The target is the bacterial tRNA threonylcarbamoyladenosine biosynthesis protein TsaE.

Target sequence: MVLISKSPEDTIKIGRKFAHILFPNAIVALVGSLGSGKTVFVKGICQGLGITQEVTSPSFALMNVYQNHIVVFHFDFFRLNSLKEIADLGIEEFLFANGISVIEWAEKAKSFLGNDCIWVTIERLPEMEETSKENWRRIKIEGLPEHLKTRFEN

Starting minibinder: MKISKPKISSEQLEKIIRFVLRLVKKHLKKYGDEEGARKMLKSFLEQLKKFYNGNSSFDIILPN

Predicted starting complex, target first:
């Protein structure tokens, strides 16, 4: 499915709504360029899960862990340079540890993550000449089961 | 409002500890940076202490 966000606040709202259809061992794979809004979307997810901890990009941290009634494993592969390096971390332990995994720069491990992920691509829209749409984002969600897609759209 | 006990299970906490130890070992093996490895462990131990005092997040930081 494809959504349009017109501001960081709109991206947070979409993330908050998206969180309500997530489930234990869900894997959210985020794709987008630097500054596209991946961490803003994660803030939305965490808000929707009732998480009150500060959400920041773990780009230098590799992984942040947040908790409320469910645990969120927030990964960022920005500083990892190869699929082998990512695979050697052993992150698969967390993917099935009854939490929700949210992975920034997930395309670096696409073949490792497989088909059981929910892929979220956040892109700047092509800038039209003389438009003020610089804050607009296209949010594409793939791999969402149809019954969850229906709940999300309601 | 009083911060309640963290809800991370003992199994989840064990996985986090194992993950940190793997990162420390890889850093030491790849760079030979004993001080960096020690800083990673110290940082994690400080976060673990805060965890028992009600802090409910962990930040796993690679050394610079």

Nothing was measured in the lab: all structures and binding outcomes here are computed predictions.

The first design changed the binder's strand residue Phe58 to Leu. Phe58 had packed against target Val65 and shared a backbone hydrogen bond with it. Binding was predicted to be tighter, making this the current lead. Leucine kept both interactions, and binder Phe19 reached target Ile91. The smaller side chain may have let the binder settle better.

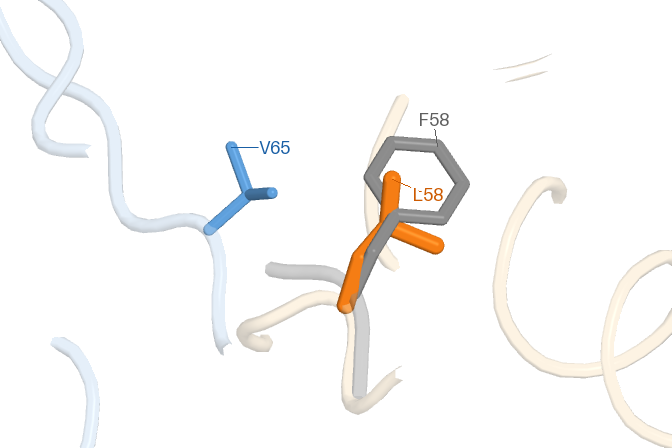
Phe58 to Leu beside target Val65, with the old side chain gray, the new one orange and target residues blue. Here and below, any dashes link polar atoms that lie close in one sampled model; the description keeps to bonds found in a majority of the models.

Next came Ile16 to Phe and Ile60 to Val. Ile16, on the binder's first helix, had touched target Val65, Phe73 and Phe94, while Ile60 paired with the target backbone at Leu62 and Met63. Predicted binding was far weaker, and both changes were dropped. The model could not place this binder reliably. A bulky ring at 16 might have crowded the interface, but neither change was tried alone.

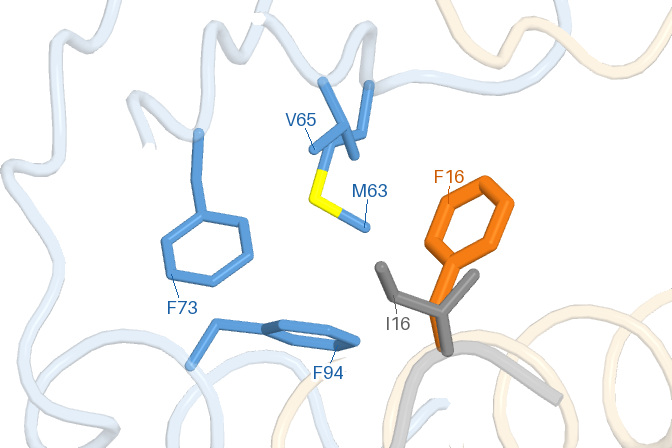
Ile16 to Phe, with target Met63, Val65, Phe73 and Phe94.

Binder Ile8, a loop residue that touched target Val71 and hydrogen-bonded through its backbone to Gln67, was changed to Val. The design was predicted to bind about as tightly as the current lead, which stayed. Valine preserved both contacts, so isoleucine's extra carbon seemed unimportant.

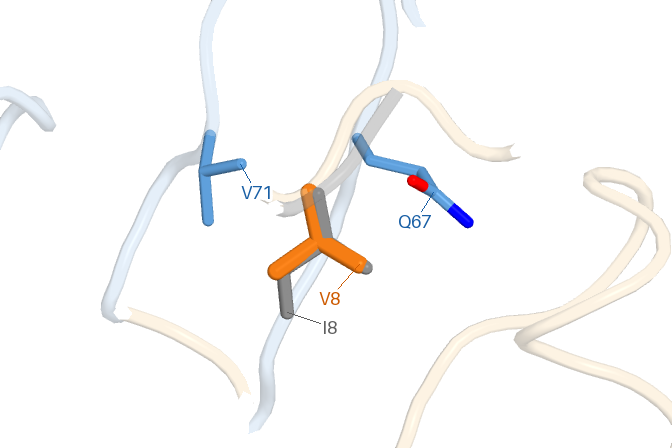
Ile8 to Val, with target Gln67 and Val71.

In the binder's tail, Leu62 to Met replaced a side chain resting on the target's own Leu62. Predicted binding hardly moved, and leucine was retained. Methionine made the same contact, apparently an equivalent hydrophobic partner.

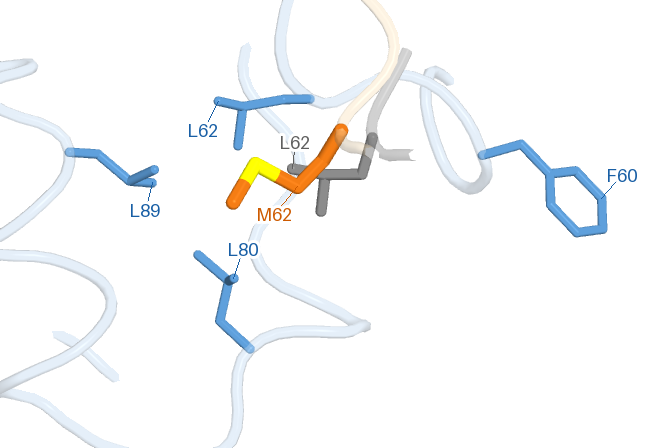
Binder Leu62 to Met, with target Phe60, Leu62, Leu80 and Leu89.

The next design combined Lys7 to Asn, Asp59 to Thr and Ile61 to Pro. These binder residues had touched target Asn68, Asn64 and Ala61, respectively. It was predicted to bind more tightly and became the current lead. Asn7 hydrogen-bonded to target Gln67 and the Asn68 backbone and touched His69, while Thr59 hydrogen-bonded to target Asn64. Pro61 only grazed the target, but binder Pro63 now reached target Leu89. Better polar pairing and a stiffer tail could both have contributed.

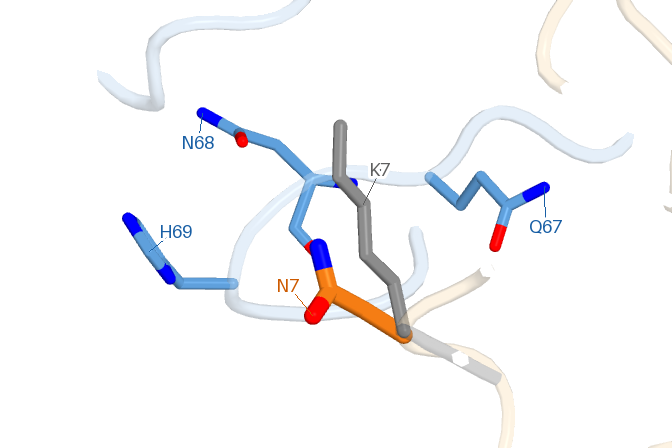
Lys7 to Asn, with target Gln67, Asn68 and His69.

Ser4 to Gly was paired with Lys15 to Val. Binder Ser4 had no lasting target contact, and Lys15, on the first helix, lay against target Glu93 and Ala97. Tighter binding was predicted, so both changes were carried forward. Val15 packed on target Glu93 and Phe94. A compact hydrophobic group plausibly suited that aromatic neighbor, although the glycine's share was unknown.

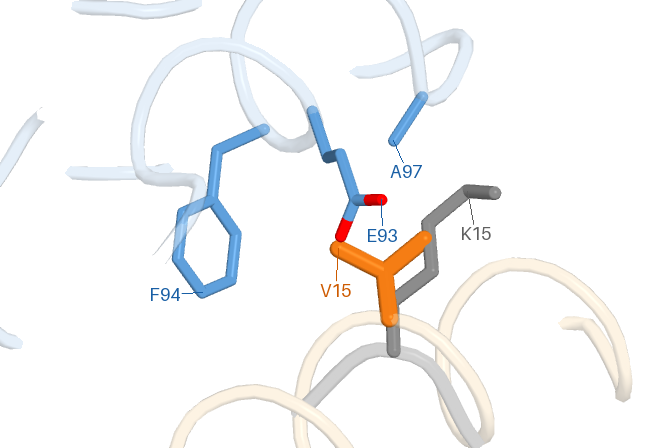
Lys15 to Val, with target Glu93, Phe94 and Ala97.

Pro6 to Tyr, Leu58 to Ile and Pro61 to Met followed. Both binder prolines had only brushed the target, Pro6 at Gln67 and Pro61 at Ala61 and Leu62, while Leu58 paired with the Val65 backbone. This design was predicted to bind more weakly and was set aside. Ile58 and Met61 added packing on target Val65 and Ala61, and Tyr6 remained peripheral, but binder Asn7 lost its bond to target Gln67. Removing the prolines may have loosened the loops.

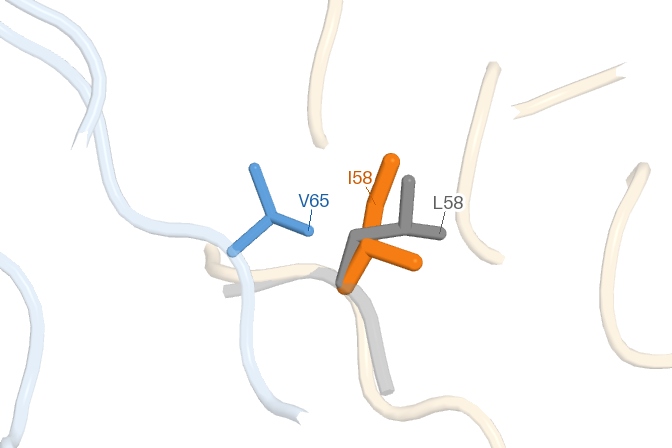
Leu58 to Ile beside target Val65.

Another design changed Asn7 to Lys, Val15 to Lys and Ile16 to Leu. Asn7 had hydrogen-bonded to target Gln67 and Asn68, Val15 had touched Glu93 and Phe94, and Ile16 had contacted Val65, Phe73 and Phe94. The prediction was for weaker binding, and the current lead stood. Lys7 lacked the hydrogen bonds, Lys15 touched only target Ala97, and Leu16 only Phe94. Any of these losses could have been responsible.

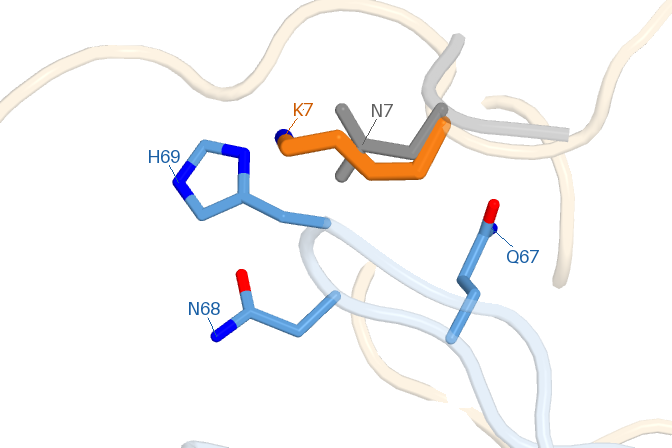
Asn7 to Lys, with target Gln67, Asn68 and His69.

Phe19 to Ile altered a first-helix residue that spanned target Leu62, Leu89, Gly90, Ile91 and Phe94. The design was predicted to bind far more weakly and was discarded. Isoleucine reached only Leu89 and Phe94 of that patch. Its short, branched side chain probably could not cover the hydrophobic surface as the ring had.

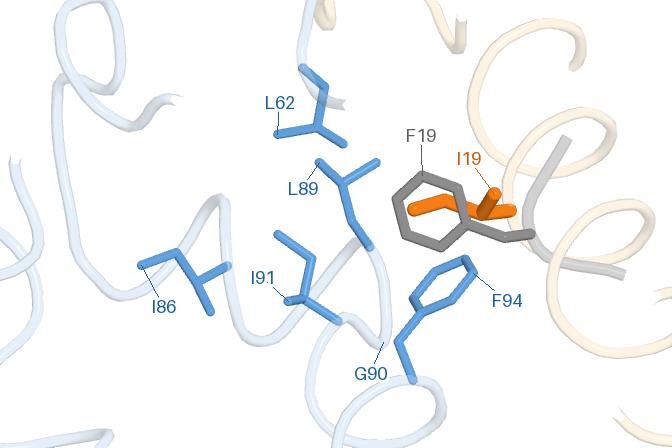
Phe19 to Ile, with target Leu62, Ile86, Leu89, Gly90, Ile91 and Phe94.

One helical turn along, binder Arg22 was changed to Trp. Arginine had packed on target Leu89, hydrogen-bonded to its backbone and formed a salt bridge with Glu93. Predicted binding was essentially level, and the change was not kept. Tryptophan retained only the Leu89 packing, suggesting that the polar contacts were dispensable or that its broad ring compensated.

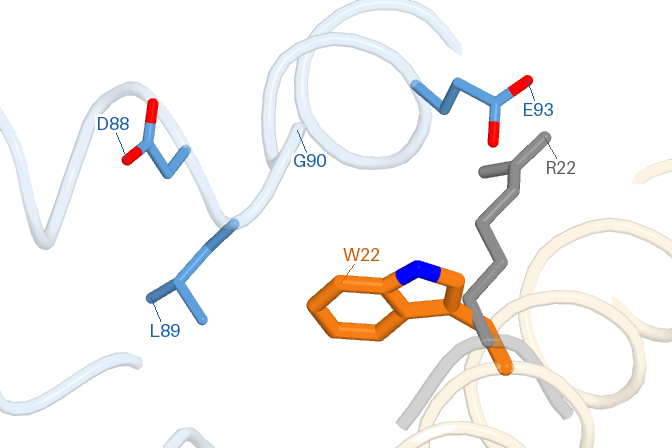
Arg22 to Trp, with target Asp88, Leu89, Gly90 and Glu93.

Ile60 to Val then appeared with Pro63 to Leu. Binder Ile60 had paired with the target strand and packed on Met63, while Pro63 sat against target Glu85, Ile86 and Leu89. Much weaker binding was predicted, and neither change was adopted. Val60 kept isoleucine's contacts, whereas Leu63 found no stable partner. That pointed toward the lost proline, though both designs containing Val60 had fared very poorly.

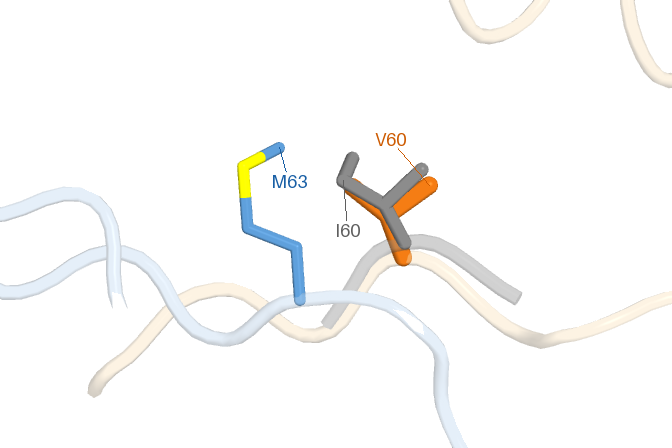
Ile60 to Val beside target Met63.

The binder's tail then received Leu62 to Tyr and Pro63 to His. Leucine had touched target Phe60, Ala61 and Leu62, and proline had touched Glu85, Ile86 and Leu89. The design was predicted to bind more weakly, leaving the current lead in place. Tyr62 packed on target Leu62, Arg79 and Leu80 and hydrogen-bonded to Glu85, but His63 made no lasting contact. Proline's compact, rigid ring again seemed hard to replace.

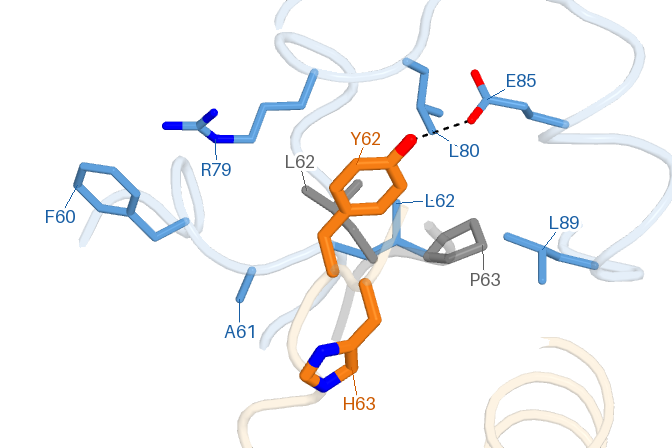
Leu62 to Tyr and Pro63 to His, with target Phe60, Ala61, Leu62, Arg79, Leu80, Glu85 and Leu89.

Ile8 to Met came with Arg22 to Lys. Binder Ile8 had contacted target Gln67 and Val71, and Arg22 had engaged Leu89 and Glu93. No appreciable difference in binding was predicted, so the current lead remained. Met8 reproduced the old contacts, and Lys22 held target Leu89 without the salt bridge. Both positions appeared tolerant.

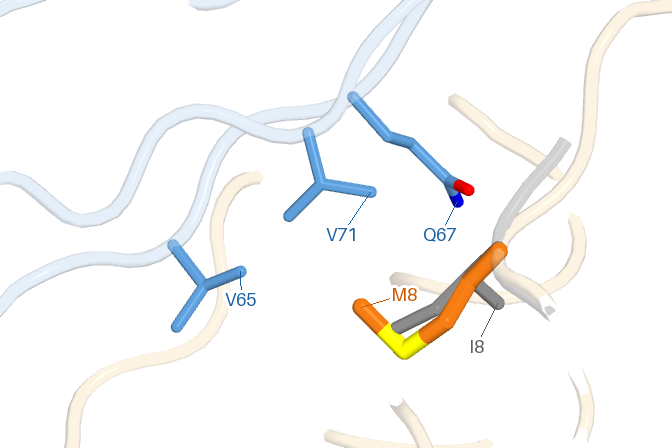
Ile8 to Met, with target Val65, Gln67 and Val71.

Pro61 to Val was tried alone, replacing the binder residue that skimmed target Ala61 and Leu62. Predicted binding weakened, and proline stayed. Valine packed on target Ala61, yet binder Ile16, Phe19 and Arg22 lost packing on target Phe94, Gly90 and Leu89, respectively. Proline's value therefore probably lay in shaping the backbone.

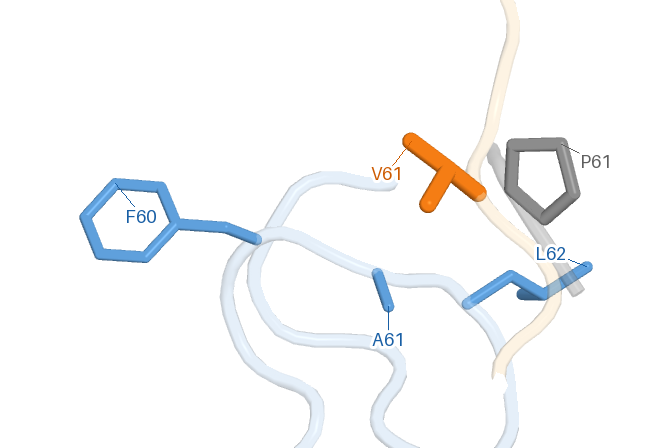
Pro61 to Val, with target Phe60, Ala61 and Leu62.

Lys26 to Arg was combined with Tyr52 to Leu. Lys26, on the binder's first helix, had touched target Glu85 and Leu89, and Tyr52, on its second, had grazed Gln67. The design was predicted to bind more tightly and took over as the current lead. Arg26 kept the packing and added a salt bridge to target Glu85, binder Leu23 reached target Leu89, and Leu52 stayed marginal. The charge pair was a plausible cause, but was not isolated.

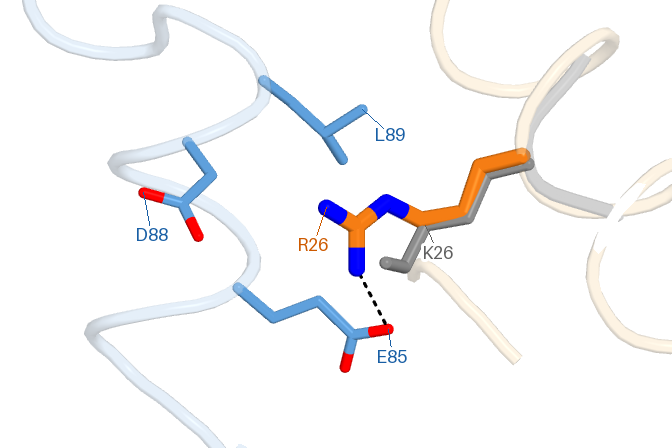
Lys26 to Arg, with target Glu85, Asp88 and Leu89.

Binder Phe19, still against target Leu62, Leu89, Gly90, Ile91 and Phe94, was changed to Met. The model predicted weaker binding, and phenylalanine was retained. Methionine reached all of these except Gly90, while binder Arg26 and Pro63 lost packing on target Leu89 and Ile86, respectively. A flexible chain apparently filled the site less well than a flat ring.

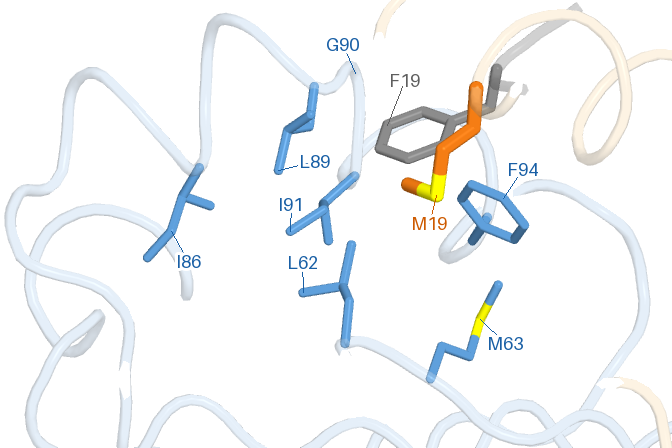
Phe19 to Met, with target Leu62, Met63, Ile86, Leu89, Gly90, Ile91 and Phe94.

The best design overall carried Ser4 to Gly, Lys7 to Asn, Lys15 to Val, Lys26 to Arg, Tyr52 to Leu, Phe58 to Leu, Asp59 to Thr and Ile61 to Pro. It was predicted to bind far more tightly than the start, with a confidently modelled interface.

Final sequence: MKIGKPNISSEQLEVIIRFVLRLVKRHLKKYGDEEGARKMLKSFLEQLKKFLNGNSSLTIPLPN

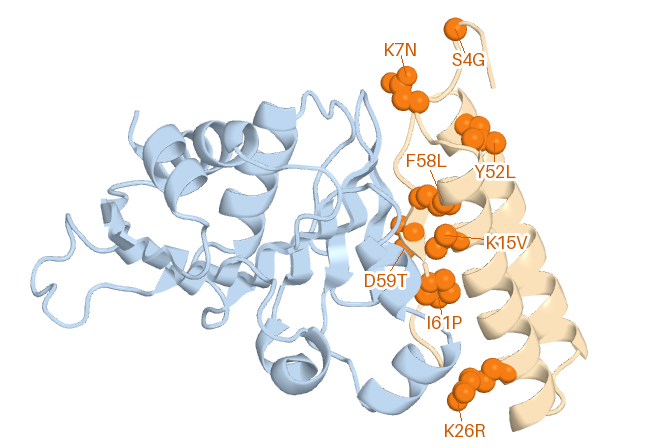
The final complex, with the target pale blue, the binder pale orange and side chains that differ from the start as orange spheres.

The predictions favored a binder that covered the target's hydrophobic patch with a helix and paired with its Leu62 to Val65 strand. On the helix, the clearest preference was the aromatic Phe19, flanked by the branched hydrophobic Val15 and Ile16. On the binder's strand, Leu58 and Ile60 supplied backbone pairing, followed by the rigid Pro61 and Pro63. Around the edges, the favored designs placed Asn7 by target Gln67 and Asn68, Thr59 by target Asn64, and the positive Arg26 by target Glu85, although these arrived alongside other changes. Binder positions 8 and 22 tolerated variety, and 62 accepted methionine. The predictions argued against non-aromatic replacements for Phe19 and the loss of either tail proline and, less conclusively, against replacing Ile16 or shortening Ile60.